# A Two-Helix Face on an SsgA-Family Protein: Reading a Binder Interface Edit by Edit

## The starting design and its site

The target is an SsgA family sporulation/cell division regulator, and the chain shown here may be one domain of it. Proteins of this family help control sporulation-linked cell division in filamentous actinobacteria such as Streptomyces.

Target sequence: MSVVEQYARAHILTDGDLPDQDDGGAIPVVLRYDPQLDPSKVCVALPGRGGRASGSREWTFSRELLEQGLRAPAGSGEVRVWPCGRVQAVVEFHSPQGCSVVQFENKALIRFLRRTYAATAQPVAH

The binder is a 65-residue minibinder.

Starting binder sequence: QSSEAERLVRIMYKIFGRMAKEYGDTPALRKFKKKMKKLFKDMMKHGMSYEEVMEEWFRMMEVYD

The predicted pose of the binder on its target:
């Protein structure tokens, strides 16, 4: 089984206690799945900003939560996911520094999820 | 819980701003903007929970799409 890593172009709508960046450009957000660490969980990492490395801007949460959130608002712990129209989804990432909110294209999240299931079905499936 | 709901409404305003930038000034977007202003006013005047704001947003987005 191998790690799935995908860059997704996304828009940060707000970013914890950091100033808003209203320039409007999409940024690369990392989606990661490591079935050897935890096959039920996914990780999302925001790029480093404001003197904070990207390592401190990571959230690990249930893959099922992400799937549920693409259909209707769902949340658990530090993460909430909700659909935004027909083609986008919003993810809220909560931390002691506040809430970082990111808007993704559904297609990118669905492609990532599909790849995570493919990764667990390969060579150890019996 | 007004602070969590207020944050949510402000996020929804940012989403609206991106829609307006991409689609321009259309009758559908003007109607959506009017509903957004009412939602914010109701939240500030009467208070609304996060869930109440989310439910209203879904109703607004379903009609718009």
């Amino acid at each position: 089984m191998s790690v799935v890593e995908q860059y997704a172009r996304a828009h940060i709508l707000t970013d914890g206690d950091l100033p808003d960046q209203d320039d409007g450009g999409a940024i690369p957000v990392v989606l990661r799945y490591d079935p050897q660490l935890d096959p039920s969980k996914v990780c999302v990492a925001l790029p480093g900003r404001g003197g904070r490395a990207s390592g401190s801007r990571e959230w690990t949460f249930s893959r099922e939560l992400l799937e549920q959130g693409l259909r209707a608002p769902a949340g658990s712990g530090e993460v909430r996911v909700w659909p935004c129209g027909r083609v986008q989804a919003v993810v809220e990432f909560h931390s002691p520094q506040g809430c970082s909110v990111v808007q993704f294209e559904n297609k990118a999240l669905i492609r990532f999820l599909r790849r995570t299931y493919a990764a667990t079905a390969q060579p150890v499936a019996h | 819980q007004s602070s969590e709901a207020e944050r949510l409404v402000r996020i929804m305003y940012k989403i609206f701003g991106r829609m307006a930038k991409e689609y321009g000034d259309t009758p559908a977007l003007r109607k959506f903007k009017k509903k957004m202003k009412k939602l914010f006013k109701d939240m500030m005047k009467h208070g609304m929970s996060y869930e109440e704001v989310m439910e209203e947003w879904f109703r607004m987005m379903e009609v718009y799409d």

Structures and binding effects in these notes are all computed; none has been measured.

The binder lays two helices across a strand-rich face of the target. On helix 1, L8, I11 and I15 form a greasy stripe over target W82, with target L13, T14, C84 and V101 around it. Charged and polar residues flank the stripe: binder E4 pairs with target R80, K14 with target D20, and R18 hydrogen-bonds to target H11 and Q103. R7 rests against target C99.

Helix 3 adds Y50, which touches target R80 and hydrogen-bonds to E92. M54 sits over target P73 and W82, W57 over W82, and F58 over P73 and P83. At the binder's end, D65 reaches target R86. At each step, ask what the old side chain was doing and whether the new one can still do it.

## The charged ends of the interface

Step 1 makes two edits, E4->D and D65->N. The pair ranks worse than the parent sequence, which stays in place. E4 begins with a salt bridge to target R80, and the shorter D4 keeps no steady contact there. D65 begins with a hydrogen bond to the backbone of target R86, and N65 still lies against R86 but without that bond. Both ends lose a polar contact, which probably contributes, though the step cannot say which loss matters more.

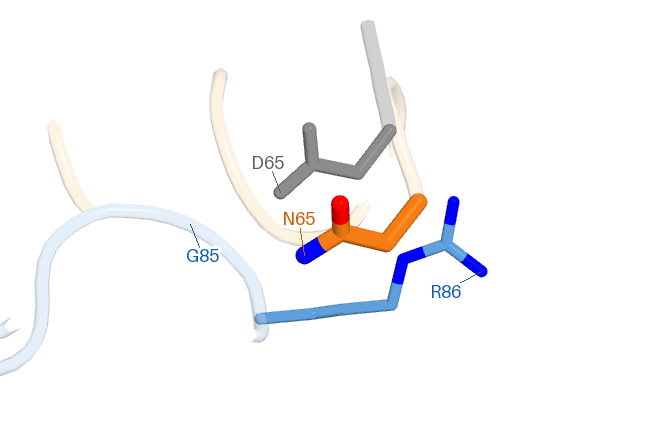
Close-up of D65->N beside target G85 and R86, with the old side chain in gray, the new one in orange and the target's residues in blue. Dashes in these pictures mark polar contacts in a single prediction; the text counts only contacts that most of the models share.

## The W82 core and the D20 edge

Step 2 pairs I15->L on helix 1 with M54->I on helix 3. Predicted binding is far weaker, and the parent sequence is kept. In the parent, I15 packs against target L13, W82 and C84, while M54 covers P73 and W82. With both edits the model no longer settles on a trustworthy arrangement, so the new contacts cannot be read. Both edits swap one greasy side chain for another, so a change of shape in the core is a likelier cause than a loss of greasiness.

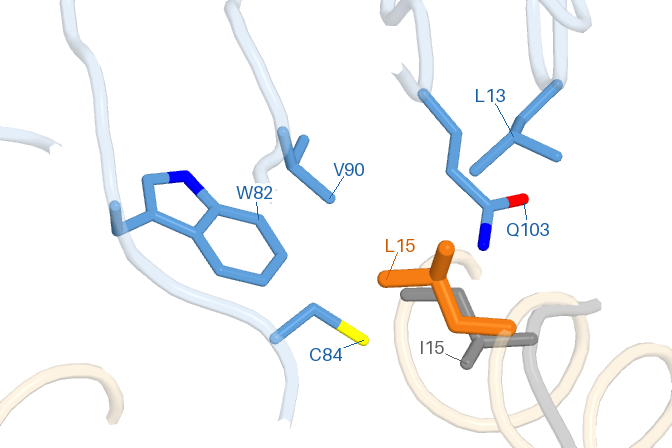
Close-up of I15->L near target L13, W82 and C84.

Step 3 combines E4->Y and K14->N. This pair is predicted to destabilize the complex severely, so the parent sequence carries on. E4 gives up its negative charge opposite target R80. K14 gives up the positive charge that pairs with target D20, along with a side chain that hydrogen-bonds to the backbone of L13. Losing two charge pairings at once is a reasonable explanation, but the edits are not separated, and the complex is not placed reliably enough to show what Y4 and N14 do instead.

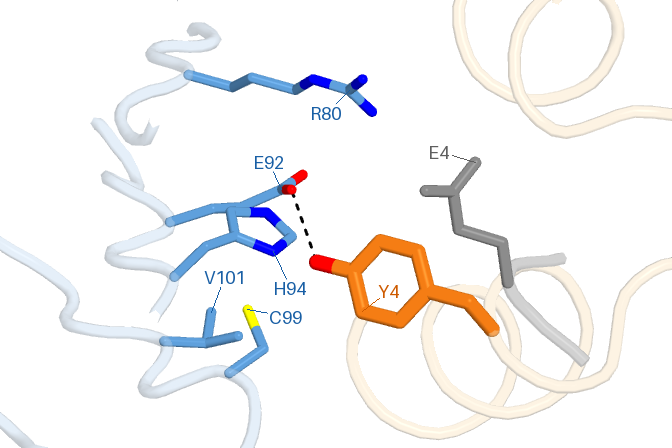
Close-up of E4->Y near target R80, E92 and C99.

Step 4 is I15->L alone. It ranks far worse than the parent sequence, which remains unchanged. Here one edit is enough to cost the model its confidence in the complex. Isoleucine and leucine are the same size and equally greasy; they differ in where the side chain branches. The inference is that the pocket formed by target L13, W82 and C84 is sensitive to shape.

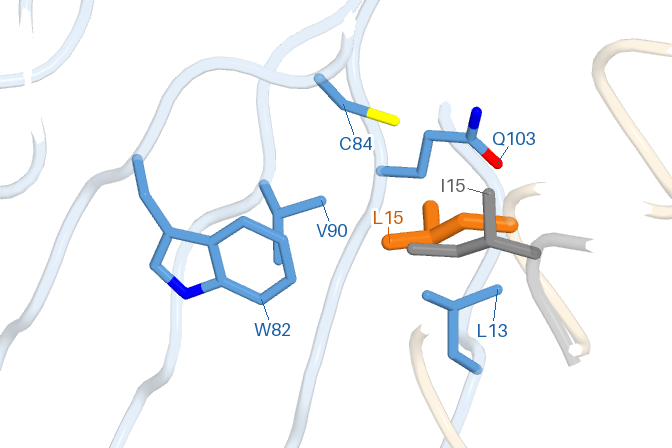
Close-up of I15->L on its own, with target L13, W82 and C84.

## The P83 to G85 edge

Step 5 edits K21->R near the end of helix 1 and M61->V on helix 3. The predicted loss of binding is large, and the parent sequence stays. Neither original residue is a major contact: K21 comes only lightly near target D23, and M61 only grazes C84 and G85. Arginine keeps the positive charge of lysine, while valine is shorter than methionine. The faint starting contacts do not explain so large an effect, and the pair leaves its source open.

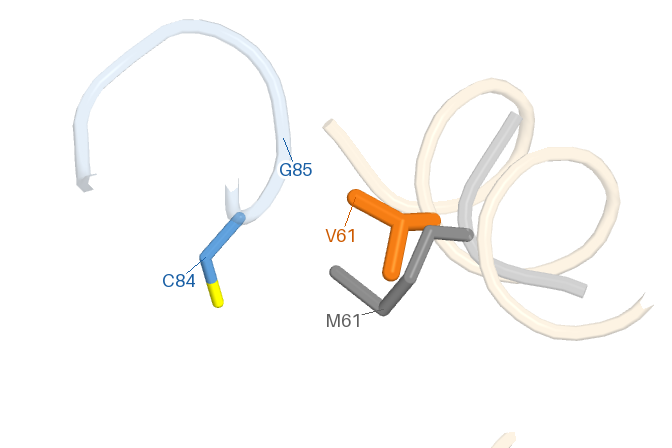
Close-up of M61->V near target C84 and G85.

Step 6 is F58->Y, which adds a hydroxyl group to an aromatic ring. The edited design ranks worse, and the parent sequence is retained. Y58 still packs on target P73 and P83, just as F58 does. The differences lie nearby: I11 loses its contact with target T14, Y50 no longer packs on E92, and M61 gains G85. A small shift to make room for the extra polar group could account for this, but that is only an inference.

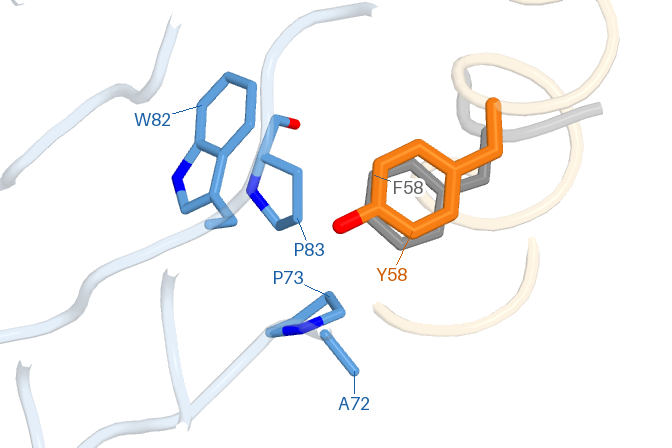
Close-up of F58->Y over target P73 and P83.

Step 7 is M61->L. It is predicted to destabilize the complex by a wide margin, leaving the parent sequence as it was. M61 makes only slight contact with target C84 and G85, and leucine is also greasy, though branched where methionine is slender. The position is evidently more sensitive than its contacts suggest. With no dependable placement for L61, the contacts offer no firm reason.

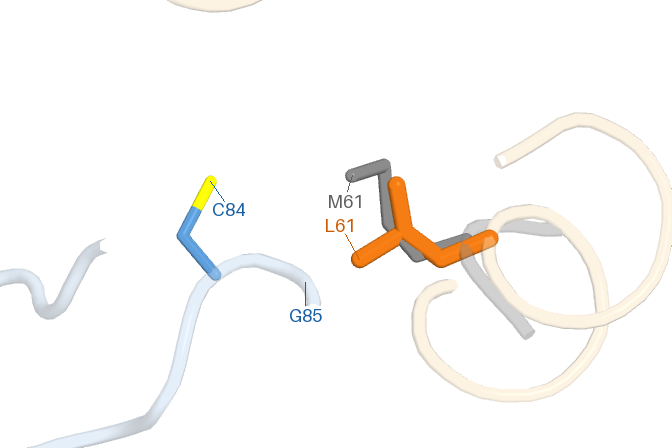
Close-up of M61->L near target C84 and G85.

## The R80 and E92 patch

Step 8 joins E4->D with Y50->F. Predicted binding is much weaker than for the parent sequence, which is kept. Y50 touches target R80 and E92 and also hydrogen-bonds to E92; phenylalanine keeps the ring but has no hydroxyl with which to make that bond. E4->D keeps the charge on a shorter side chain. Loss of the bond to E92 may well contribute, but the two edits are not tested apart here.

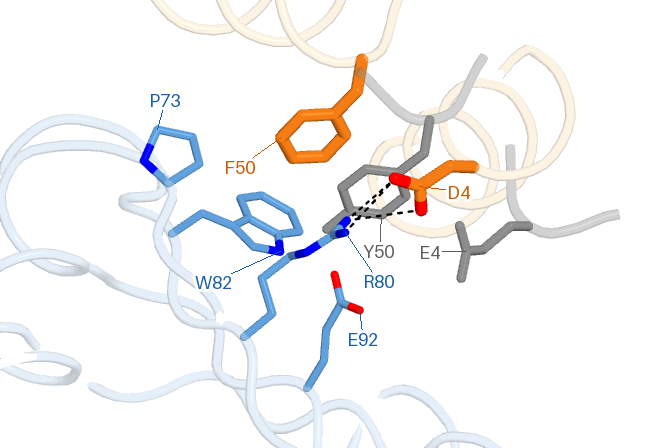
Close-up of Y50->F and E4->D around target R80, W82 and E92.

Step 9 brings together E4->S and K14->G. The result ranks far worse, and the parent sequence goes forward unchanged. Serine has no charge to offer target R80, and glycine has no side chain with which to reach D20 or the backbone of L13. Glycine also tends to loosen a helix. Any of these could matter, and the uncertain model of the complex does not say which does.

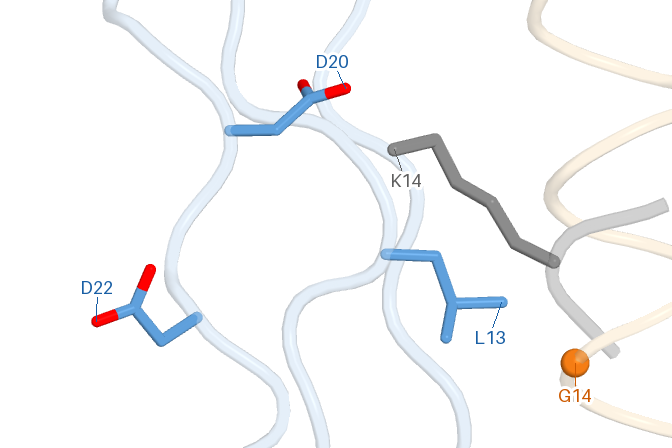
Close-up of K14->G near target L13 and D20.

Step 10 is E4->M alone. A large loss of predicted binding follows, and the parent sequence holds. Methionine is about as long as glutamate but carries no charge, so the salt bridge to target R80 cannot form. Because this is a single edit, it gives the clearest sign so far that a negative charge at position 4 matters in the model.

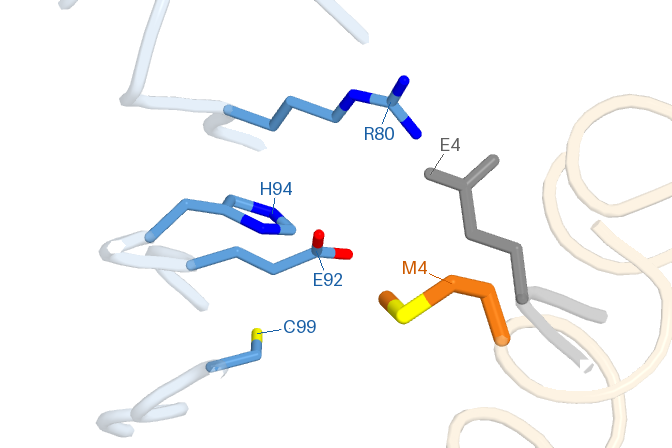
Close-up of E4->M near target R80, E92 and C99.

## The end of helix 3, the W82 face and the R86 loop

Step 11 is Y64->F, near the end of helix 3. It ranks better than the parent sequence and becomes the new parent. Neither Y64 nor F64 has a steady contact with the target, so the interface does not explain the gain. The edit removes one hydroxyl group; any benefit may arise within the binder itself, but the contacts cannot confirm that.

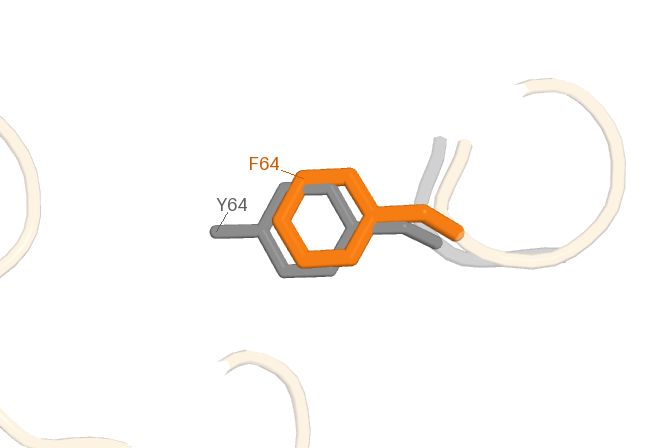
Close-up of Y64->F, with no target residue close enough to be drawn.

Step 12 is L8->M. The edit is predicted to destabilize the complex strongly, so the parent sequence, now with F64, is kept. L8 packs on target W82. Methionine is greasy too, but longer and unbranched, and the model finds no reliable arrangement with it in place. As at position 15, shape against W82 seems to matter as well as greasiness.

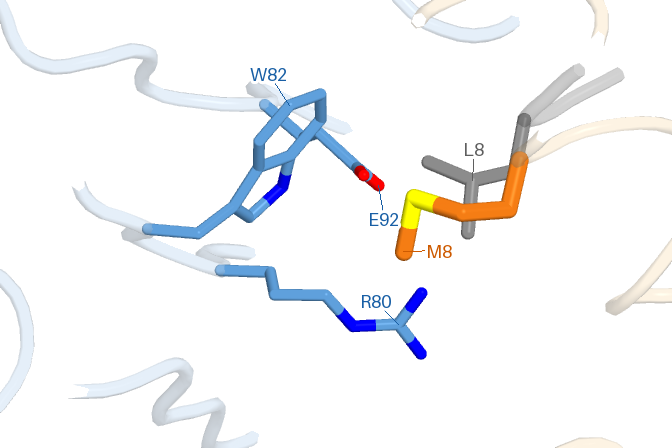
Close-up of L8->M near target R80, W82 and E92.

Step 13 is D65->E. It ranks about level with the parent sequence, which is not replaced. E65 keeps the hydrogen bond to the backbone of target R86, adds a salt bridge to the R86 side chain, and also touches G85. The extra contacts bring no clear predicted gain. Perhaps a longer, flexible side chain at the binder's very end gives back much of what it earns.

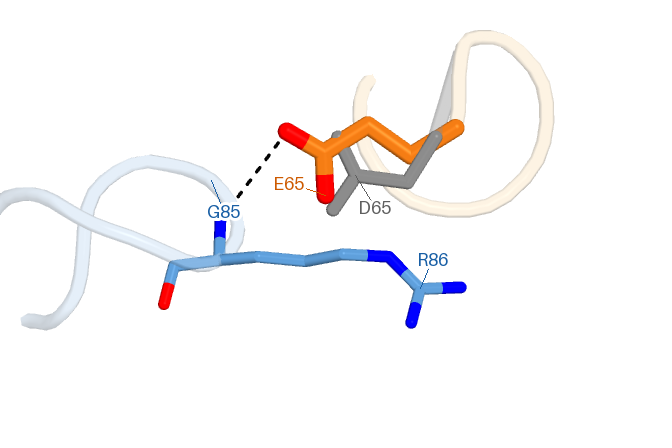
Close-up of D65->E near target G85 and R86.

## The C99 strand and the proline edge

Step 14 makes the edits E4->A and R7->Q. Predicted binding drops sharply, and the parent sequence survives. Alanine removes the charge that faces target R80. R7 packs on target C99 while sitting close to R80, which has the same charge, so neutral glutamine might seem harmless there. The loss of E4's charge is a plausible cause, in line with E4->M, but the share belonging to R7->Q is unknown.

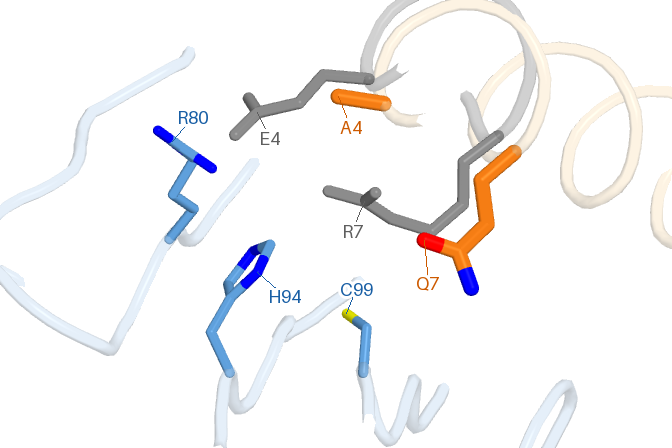
Close-up of R7->Q and E4->A near target R80 and C99.

Step 15 is F58->Q. The design ranks better, and Q58 joins the parent sequence. F58 packs on target P73 and P83. Q58 keeps the contact with P73 and hydrogen-bonds to the backbone of P83. A side chain that is part greasy and part polar appears to suit this edge, where a target backbone group is open to bonding.

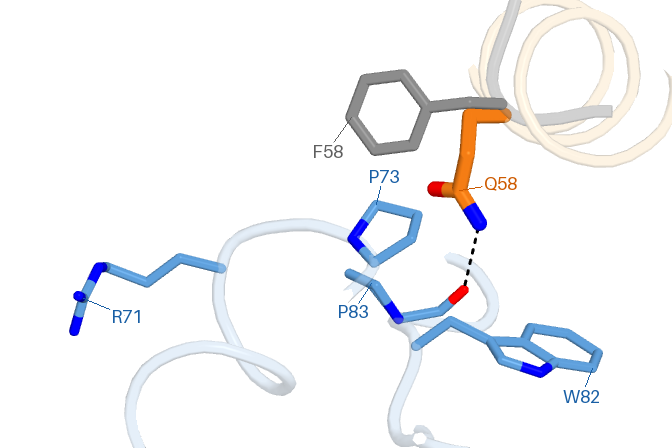
Close-up of F58->Q near target P73 and P83.

Step 16 is D65->F. There is no clear change in predicted binding, and the parent sequence keeps D65. In this parent, D65 simply lies against target R86. F65 covers G85 and R86, and its own backbone hydrogen-bonds to R86, while K14 gains a contact with T14. The added contacts again bring no net advantage, perhaps because a greasy ring at the binder's end stays partly exposed to water.

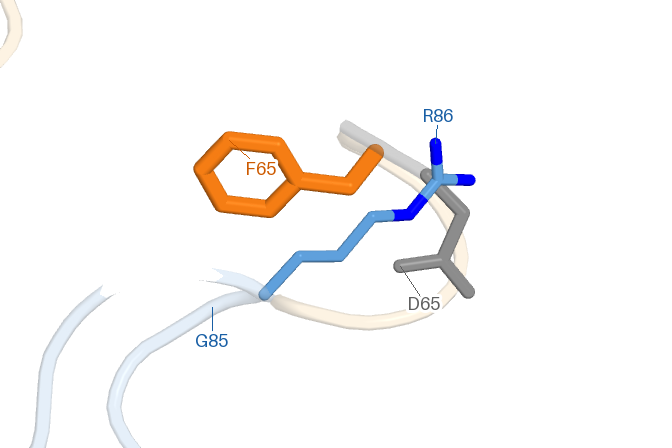
Close-up of D65->F near target G85 and R86.

## Around W82 and P73

Step 17 pairs M12->F on helix 1 with E51->D on helix 3. Together they are predicted to stabilize the complex, and both enter the parent sequence. M12 has no steady target contact, whereas F12 packs on target W82. W57 gives up its own contact with W82, and D65 regains its hydrogen bond to the backbone of R86. Residue 51 touches nothing on the target before or after. An aromatic ring against W82 is a sensible reason for the gain, but the edits are never separated.

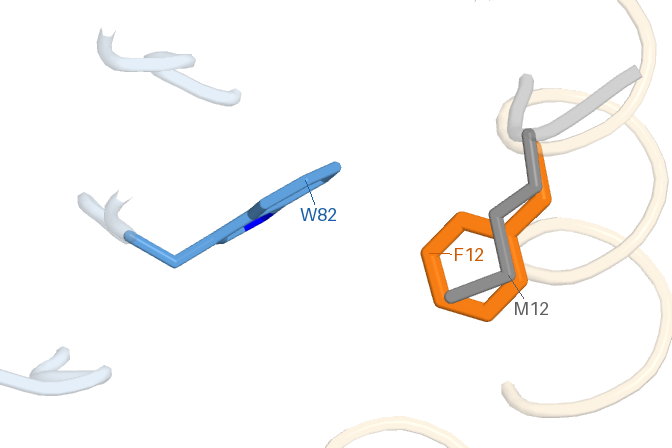
Close-up of M12->F against target W82.

Step 18 combines M54->I with Q58->Y. The pair ranks far worse, and the parent sequence stands. I54 still touches target P73 and W82. Y58 packs on P83 and G85 but loses both the contact with P73 and the hydrogen bond to the backbone of P83. Elsewhere, L8 comes off W82, I11 off T14 and D65 off R86, while K14, E55 and M61 pick up other contacts. Losing the bond made by Q58 probably hurts, though the share due to I54 is unresolved.

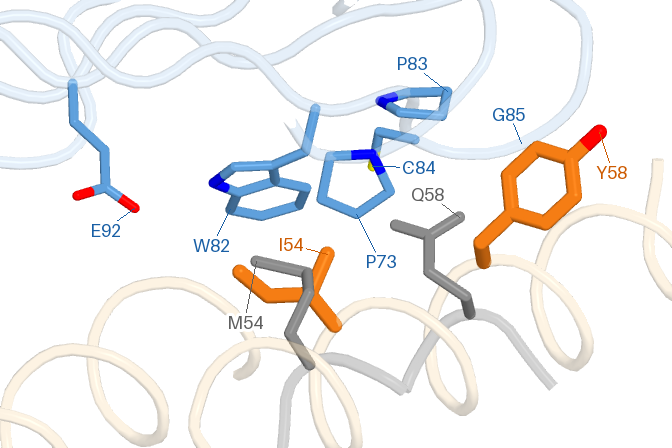
Close-up of Q58->Y and M54->I near target P73, W82, P83 and G85.

## The final design

The best design overall is the parent sequence left after the last step. It carries M12->F, E51->D, F58->Q and Y64->F, and it ranks far better than the starting design.

Final binder sequence: QSSEAERLVRIFYKIFGRMAKEYGDTPALRKFKKKMKKLFKDMMKHGMSYDEVMEEWQRMMEVFD

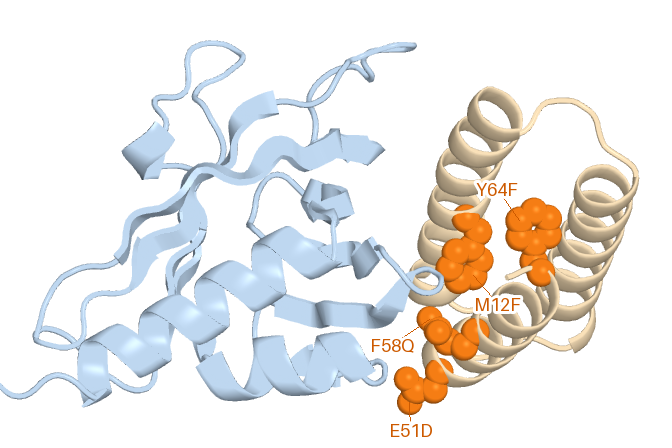
The whole final complex, with the target in pale blue, the binder in pale orange, and the side chains that differ from the start as orange spheres.

In its confidently modelled interface, L8, I11, F12, I15 and M54 gather around target W82. K14 pairs with D20, R18 bonds to H11 and Q103, and Y50 bonds to E92. R7 now forms a salt bridge with E92, while E4 remains in the sequence without a steady contact to R80.

## What this target wants from a binder

The predictions favor a closely fitted greasy stripe over target W82. Positions 8 and 15 want leucine and isoleucine respectively: even a swap to another greasy residue, tested alone, is predicted to be very costly. Position 12 appears to welcome an aromatic ring, although that gain came together with E51->D. M54 contacts P73 and W82, but isoleucine there was tried only alongside other edits, so its own effect remains open.

Around the stripe, charge should complement charge. A negative residue at position 4 is favored near target R80; methionine alone is predicted to cost a great deal, even though the final model shows no steady salt bridge there. K14 suits D20 and Y50 suits E92, but their replacements were tried only in pairs, so those two lessons are tentative. R18 offers polar contacts to H11 and Q103 and was never varied.

At the proline edge, position 58 favors glutamine, which can touch P73 and bond to the backbone of P83. Tyrosine there ranked worse alone and far worse beside M54->I. Position 61 favors methionine: leucine alone fared far worse, as did valine paired with K21->R, for reasons the contacts do not show.

The binder's end is more forgiving. Aspartate, glutamate and phenylalanine at position 65 rank about alike, so extra contact with R86 is not a reliable route to stronger predicted binding. What the predictions advise against is reshaping the W82 core, removing the charge at position 4, or judging an edit by its contacts alone: Y64->F helps in the model without touching the target at all.